Designing a minibinder against epididymal secretory protein e1

A phenylalanine set between two prolines is the most distinctive residue of this site on the target, epididymal secretory protein e1 from Panpulmonata. It lies in a loop, as does much of the surface around it.

Target sequence: MCIVTLCHGSQCKLMFKDCGSKAGSLSGALYNGTCAQGKAILVQGTVVSIAFNFQTKNSEATLKSVVHGKIGELPFVPFPLGNPDACKDSGLSCPVAPNTSVNYQPVLNILSSYPKVNVIVKWELQNKDGTDVFCALIPASITAP

Starting binder, a helical protein of 63 residues: MKLTEEERKPFYERFGPDQAEEAIETVEEALNGKLSEKEKEALLIALKMVLPEAYDYYKKKIQ

Predicted starting complex, target first:
Amino acid sequence: MCIVTLCHGSQCKLMFKDCGSKAGSLSGALYNGTCAQGKAILVQGTVVSIAFNFQTKNSEATLKSVVHGKIGELPFVPFPLGNPDACKDSGLSCPVAPNTSVNYQPVLNILSSYPKVNVIVKWELQNKDGTDVFCALIPASITAP
Amino acid sequence: MKLTEEERKPFYERFGPDQAEEAIETVEEALNGKLSEKEKEALLIALKMVLPEAYDYYKKKIQ
């Protein structure tokens, strides 16, 4: 449950599980929409963002997001991002200095045509070597407005 | 059963090369009877989200 004073308007602290963060760590994920028990409620026809707070172990000059979704029993399926380059238009200044908490704020377009389903989002932020700076499993539900 | 080059094109246009091959492999597994009925249903939902222009085509081939 998100308490109004802790949610500061539309921000909600998302529940996530580490799935293989190696070159850094994820400290938090704040969603600018509604959440239910730490699950992101993705409303059809809206544009949303998640603010990822993380650190790297090393200086990272390039960072790329790779996103997959899991629906039901299907293995994770690739989900394309409009802008996978985390160093561009995302709140980061690259190179990212090591051991410094920084914020990455990608934008997601939740199309009106998306089906209303529960999905587990696997969000990997990878350095140039393909190593995960963070890997997070984020529960979400796509709902009608 | 393998997708033709023409069938593969929408995946490469939508995804980067590695993700396109990953998605194609999953679709080929469905066509080859390697997915359960629940897995096939979930795959069609995923295709409607990420490759809606090909959804009707694969709905017919997978079901």

Nothing here has been assayed, so all structures and effects on binding are model predictions. Each design applies script-chosen edits to the baseline, meaning the best design so far. Residues numbered 64 or above belong to the target, and all others mentioned belong to the binder.

1. A42→G and M49→F are both in the binder's third helix. Their original contacts are unknown, because the starting design cannot be placed reliably on the target. Predicted affinity is lower. Removing a methyl group and adding an aromatic ring leaves the placement uncertain, so no contacts explain the drop.

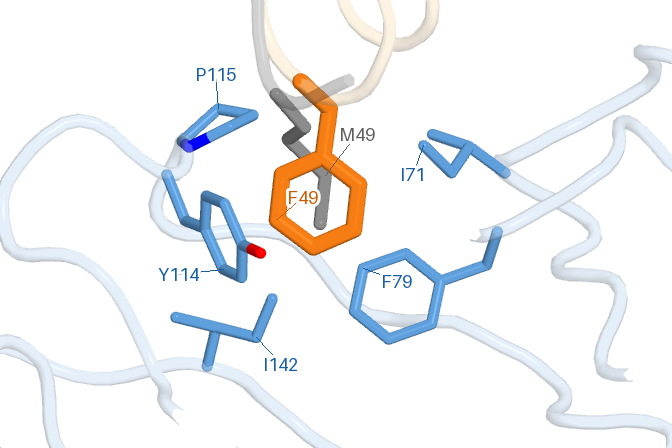
M49→F near target I71, F79, Y114 and P115, with the old side chain gray, the new one orange and target residues blue. The close-ups each come from a single predicted structure, whose polar contacts are dashed; the text follows the consensus of the predictions, so the two can differ.

2. A42→V and V50→Y enlarge two side chains on the same helix, neither with known partners. Predicted affinity falls. This design also lacks a dependable binding mode, so the cause is unclear.

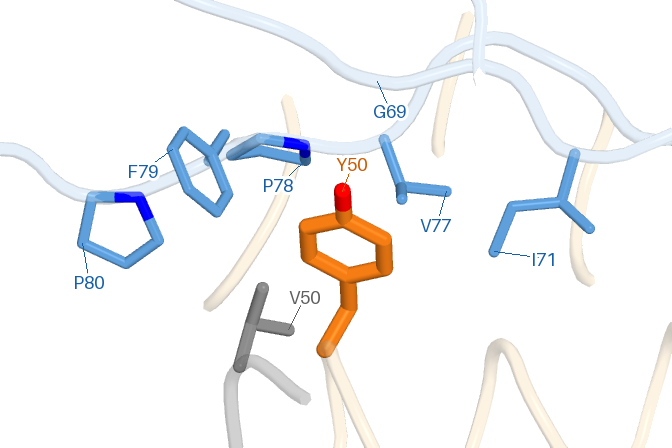
V50→Y beside target V77, P78, F79 and P80.

3. F15→L, in a binder loop, and M49→I put branched aliphatic side chains at positions without established contacts. The pair is predicted to destabilize the complex. Again there is no trustworthy interface to interpret, and the starting design remains the baseline.

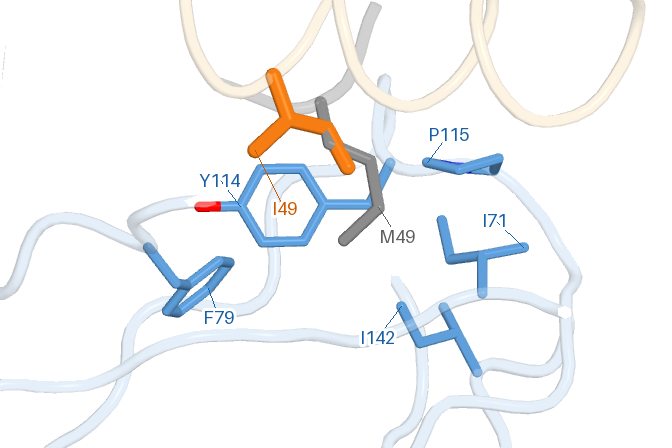
M49→I with target I71, F79, Y114, P115 and I142.

4. A46→Y and V50→K replace two small third-helix residues, also without known partners. Predicted affinity is much higher, and the binder now takes a defined position. Y46 lies against target V77, P78 and F79 and hydrogen bonds to the P78 backbone, while K50 touches F79 and hydrogen bonds to Y114. Tyrosine plausibly suits this loop because its ring covers nonpolar side chains while its hydroxyl reaches exposed backbone, though this design cannot separate the edits. Both enter the baseline.

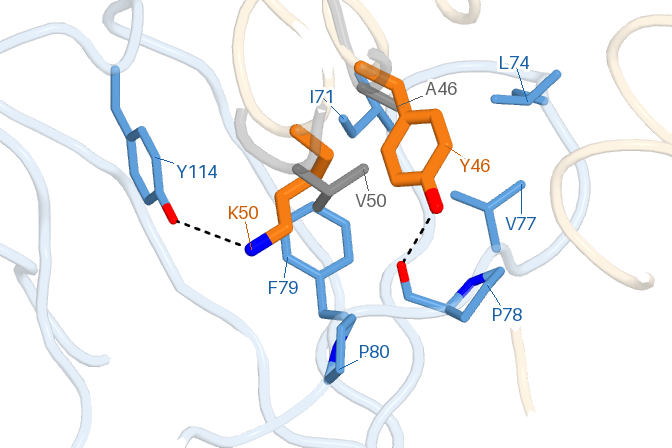
A46→Y and V50→K with target V77, P78, F79 and Y114.

5. K38→E, E39→D and Y46→F all alter the third helix. K38 and E39 touch target E73, and Y46 holds the stretch from V77 to F79. Predicted affinity falls sharply, and the defined placement is lost. Phenylalanine lacks the hydroxyl for the backbone hydrogen bond, and E38 could repel E73. Either might contribute.

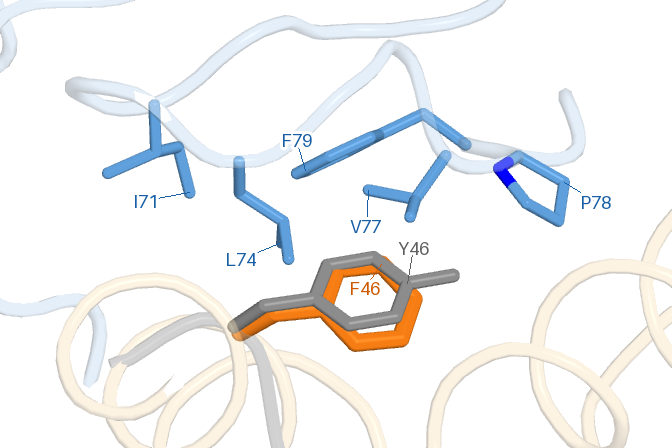
Y46→F overlaid on the baseline pose, near target V77, P78 and F79.

6. D18→Q and A23→W, in the second helix, come with M49→Y. D18 forms a salt bridge with target K64, A23 touches P78, and M49 rests against F79, Y114 and P115. These edits are predicted to destabilize the complex greatly. No reliable pose remains. Tryptophan may be too large for alanine's space beside P78, but the other edits could matter too.

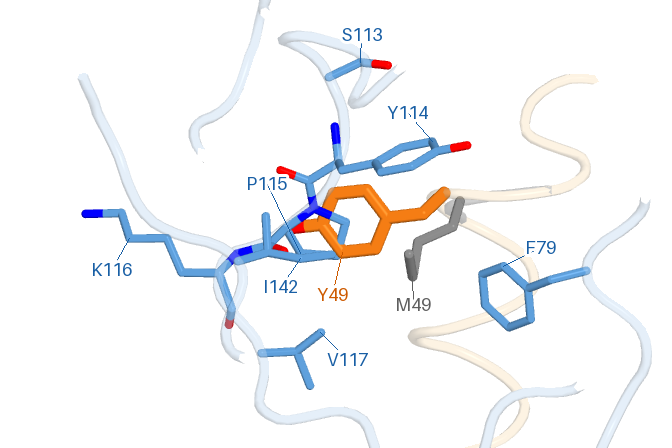
M49→Y overlaid on the baseline pose, among target F79, Y114, P115 and I142.

7. E22→F is paired with K38→E. E22, on the second helix, contacts target H68 and P78 and hydrogen bonds to the histidine, while K38 lies beside E73. Predicted affinity is far lower, with the binding mode unresolved. Losing the polar partner for H68 and bringing an acid toward E73 are both plausible causes.

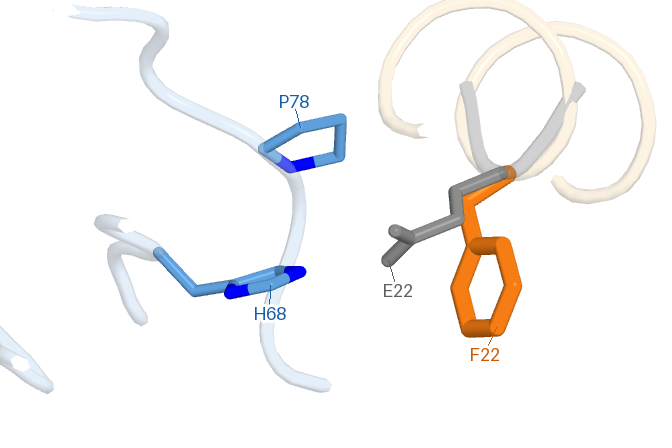
E22→F overlaid on the baseline pose, beside target H68 and P78.

8. T26→K, A42→V and M49→K change residues facing nonpolar surface. T26, on the second helix, meets target V77, A42 meets I71, and M49 meets F79, Y114 and P115. Predicted affinity falls steeply, and the binder has no clear position. Burying charged lysines here would probably be costly, and valine may crowd I71.

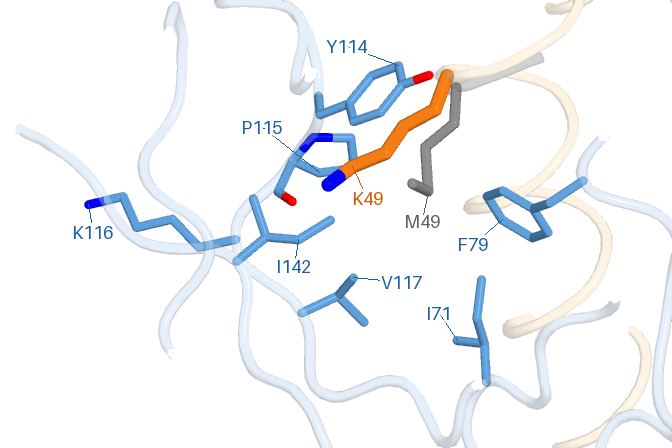
M49→K overlaid on the baseline pose, with target I71, F79, Y114 and P115.

9. Q19→L and E22→L, on the second helix, accompany K38→R. Q19 and E22 both touch target P78, E22 also bonds to H68, and K38 contacts E73. The result is much lower predicted affinity and an uncertain pose. Leucine side chains cannot hydrogen bond, so this part of the interface may need polar groups, although the arginine's effect is unknown.

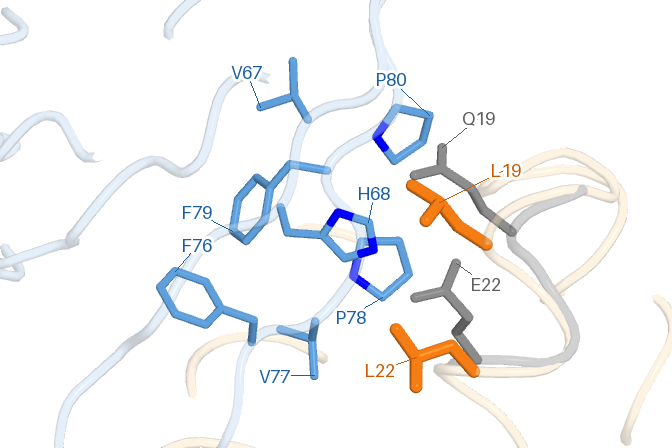
Q19→L and E22→L overlaid on the baseline pose, near target H68, P78 and P80.

10. Q19→S, E22→F and I45→V alter the same pair beside target P78 and H68, plus a third-helix isoleucine touching I71 and V117. The combination is predicted to destabilize the complex severely. New contacts cannot be assigned. Shorter side chains at 19 and 45 may fail to reach their partners, and F22 again removes a hydrogen bonding group.

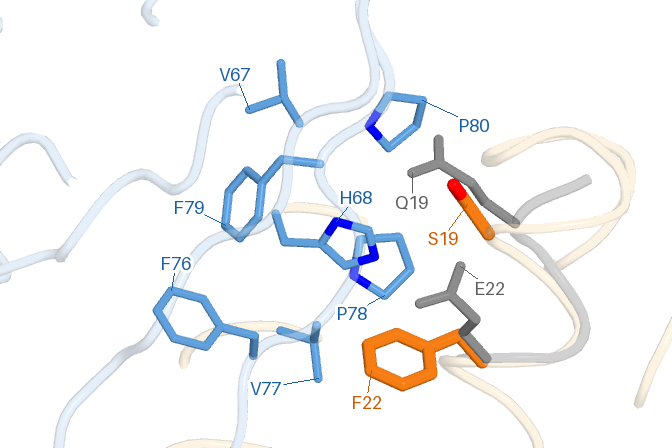
E22→F and Q19→S overlaid on the baseline pose, near target H68, V77 and P78.

11. E22→H, A42→L and L43→H come together. E22 contacts target H68 and P78, while on the third helix A42 touches I71 and L43 touches L74. Predicted affinity falls a long way, and no dependable arrangement emerges. Possible reasons include excess bulk at 42, a polar ring against L74, and loss of the acid at 22.

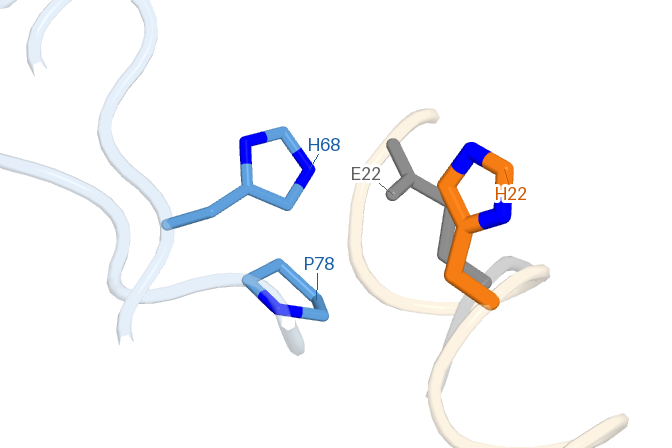
E22→H overlaid on the baseline pose, next to target H68 and P78.

12. R14→I, in the first helix, joins L43→S and I45→F. R14 only grazes target P80, whereas L43 sits against L74 and I45 against I71 and V117. Predicted affinity is much lower, and the placement becomes unreliable. Serine probably gives up hydrophobic contact, and a rigid ring may fit poorly where isoleucine sits.

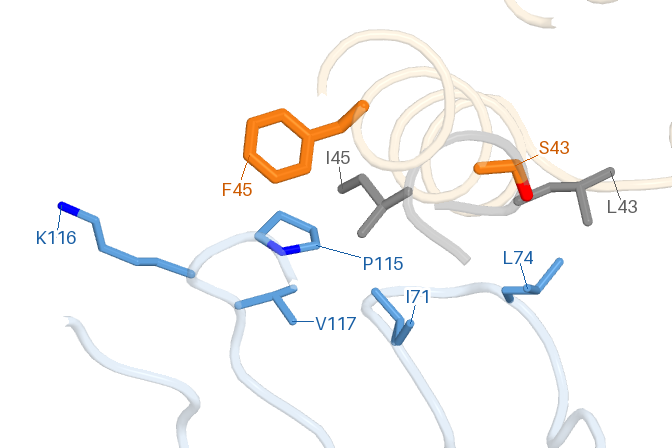
I45→F and L43→S overlaid on the baseline pose, with target I71, L74 and V117.

13. M49→A and K50→F change neighbours that both touch target F79. M49 also meets Y114 and P115, and K50 hydrogen bonds to Y114. Predicted affinity falls, although the binder keeps a defined pose. A49 retains Y114 and P115 but loses F79, and F50 contacts F79, P80 and Y114 without the hydrogen bond. I45 shifts from I71 to P115. The new ring apparently does not make up for what the two edits remove.

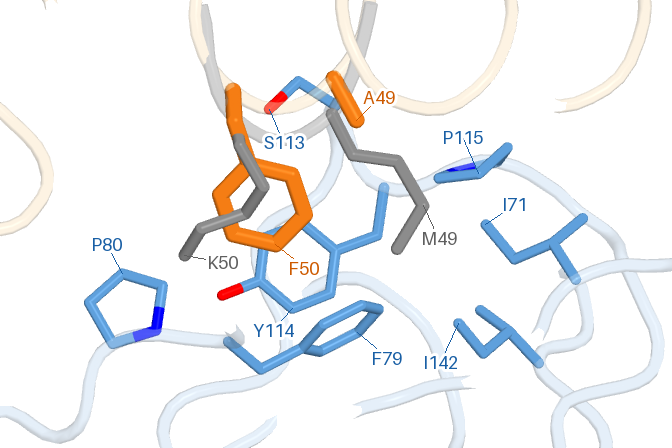
M49→A and K50→F with target F79, P80, Y114 and P115.

14. D18→P and K50→V replace the binder's salt bridge partner for target K64 and the lysine that touches F79 and bonds to Y114. Predicted affinity rises. P18 makes no lasting target contact, and the restored V50 rests against F79 and P80. Q19 trades its P78 contact for a hydrogen bond to the L81 backbone, T26 reaches P78, and I45 reaches P115. Meanwhile F15 leaves P78 and E22 loses its bond to H68. Proline may steady the start of the second helix, and valine may suit the nonpolar loop. K50 is evidently dispensable, which points toward Y46 as the source of the gain in design 4. Both edits are carried forward.

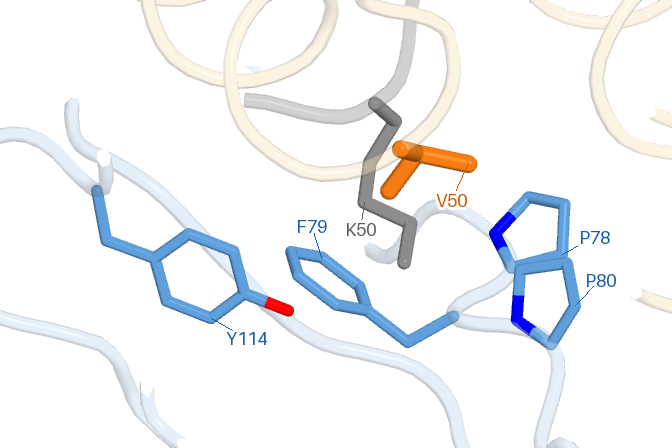
K50→V near target P78, F79, P80 and Y114.

15. F15→P and E22→Q alter the loop residue touching target P80 and the glutamate touching P78. Together they are predicted to destabilize the complex strongly. Q22 still meets P78, but P15 has no persistent contact. Uncovering P80 is the visible change, though proline could also distort the binder's loop and the lost charge at 22 may count.

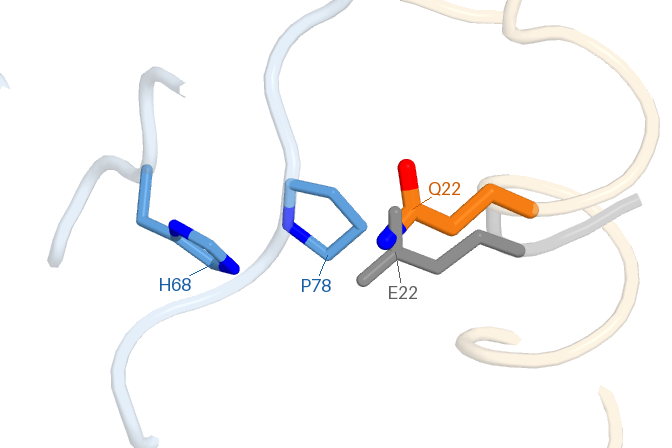
E22→Q beside target H68 and P78.

16. F15→M, A42→G and M49→F span the interface. F15 touches target P80, A42 touches I71 and L74, and M49 touches F79, Y114, P115 and I142. Predicted affinity is higher. M15 keeps P80, G42 only brushes its neighbours, and F49 adds I71 and V117 to the methionine's partners. E22 regains its bond to H68 and Q19 returns from L81 to P78, while T26 loses P78 and V50 loses F79. Fuller filling of the hydrophobic pocket around F49 is a likely contributor, but no edit is isolated. The same edits at 42 and 49 lower predicted affinity in design 1, so their value may depend on context, perhaps on Y46 positioning the helix. All three edits join the baseline.

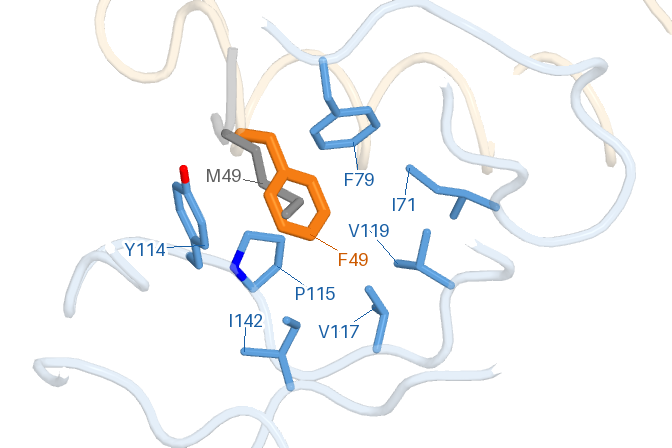
M49→F among target I71, F79, Y114, P115, V117 and I142.

17. S36→A, in a binder loop, comes with E39→D and I45→A. S36 skims target E73, E39 contacts E73 and L74, and I45 contacts I71, P115 and V117. Predicted affinity is far lower. A36 has no stable contact, D39 keeps only E73, A45 keeps only P115, and L43 loses L74. The smaller side chains seem to leave too much nonpolar surface uncovered.

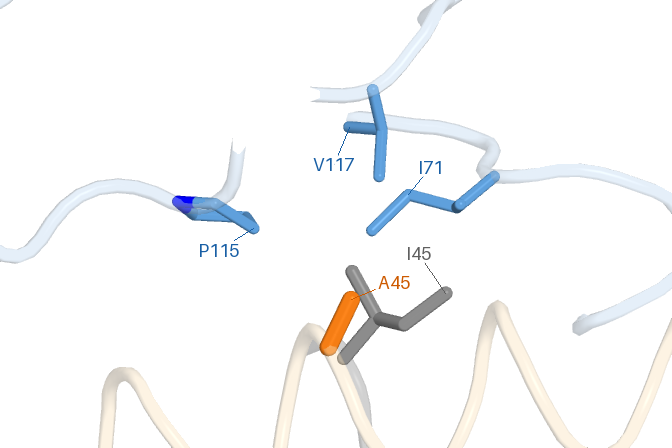
I45→A with target I71, P115 and V117.

18. I45→A and Y46→F change adjacent third-helix residues. I45 touches target I71, P115 and V117, while Y46 touches I71, V77, P78 and F79 and bonds to the P78 backbone. Predicted affinity falls heavily. A45 loses V117, F46 retains only V77 and F79, and E22 is no longer packed against H68. Both the isoleucine's bulk and the tyrosine's hydroxyl probably matter, but their shares cannot be separated.

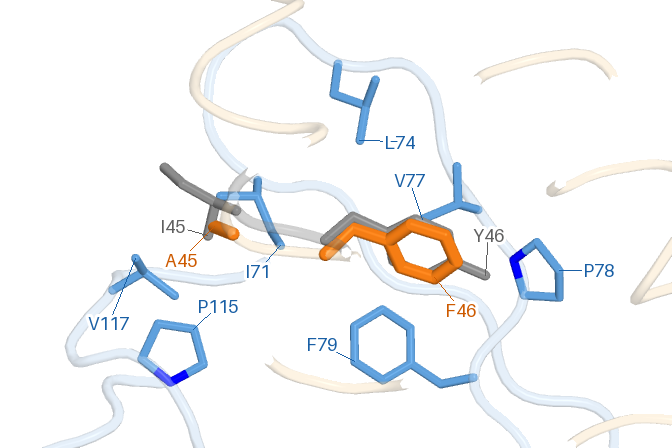
Y46→F and I45→A with target I71, V77, P78, F79, P115 and V117.

The best design overall is design 16, with much higher predicted affinity than the start and a confidently modelled interface. It carries F15→M, D18→P, A42→G, A46→Y and M49→F, with position 50 back at its original valine.

Final sequence: MKLTEEERKPFYERMGPPQAEEAIETVEEALNGKLSEKEKEGLLIYLKFVLPEAYDYYKKKIQ

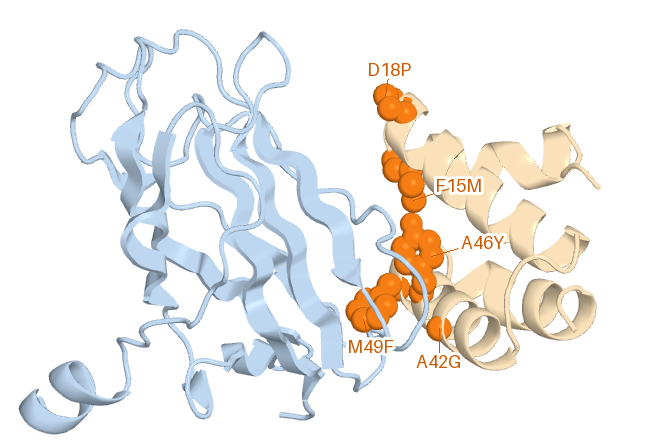
The whole final complex, with the target pale blue, the binder pale orange and side chains that differ from the start as orange spheres.

Against this target, the predictions favor a helix that presents a mostly hydrophobic face around F79. Its core is a tyrosine at binder position 46, covering V77 to F79 and bonding to the P78 backbone, a phenylalanine at 49 in the pocket lined by I71, F79, Y114, P115, V117 and I142, and an isoleucine at 45 across I71, P115 and V117. Around that core, they favor a nonpolar side chain at 15 for P80, leucine at 43 for L74, threonine at 26 for V77 and a small residue at 42. The edges stay polar, with Q19 and E22 near P78 and H68, and K38 and E39 beside E73. The salt bridge to K64 and the hydrogen bond to Y114 appear optional.

Because every design combines edits, the warnings are inferences. The predictions disfavor removing the hydroxyl at 46, shrinking 45, replacing the glutamate at 22, placing an acid at 38 or a proline at 15, and putting polar or charged side chains at 43 or 49.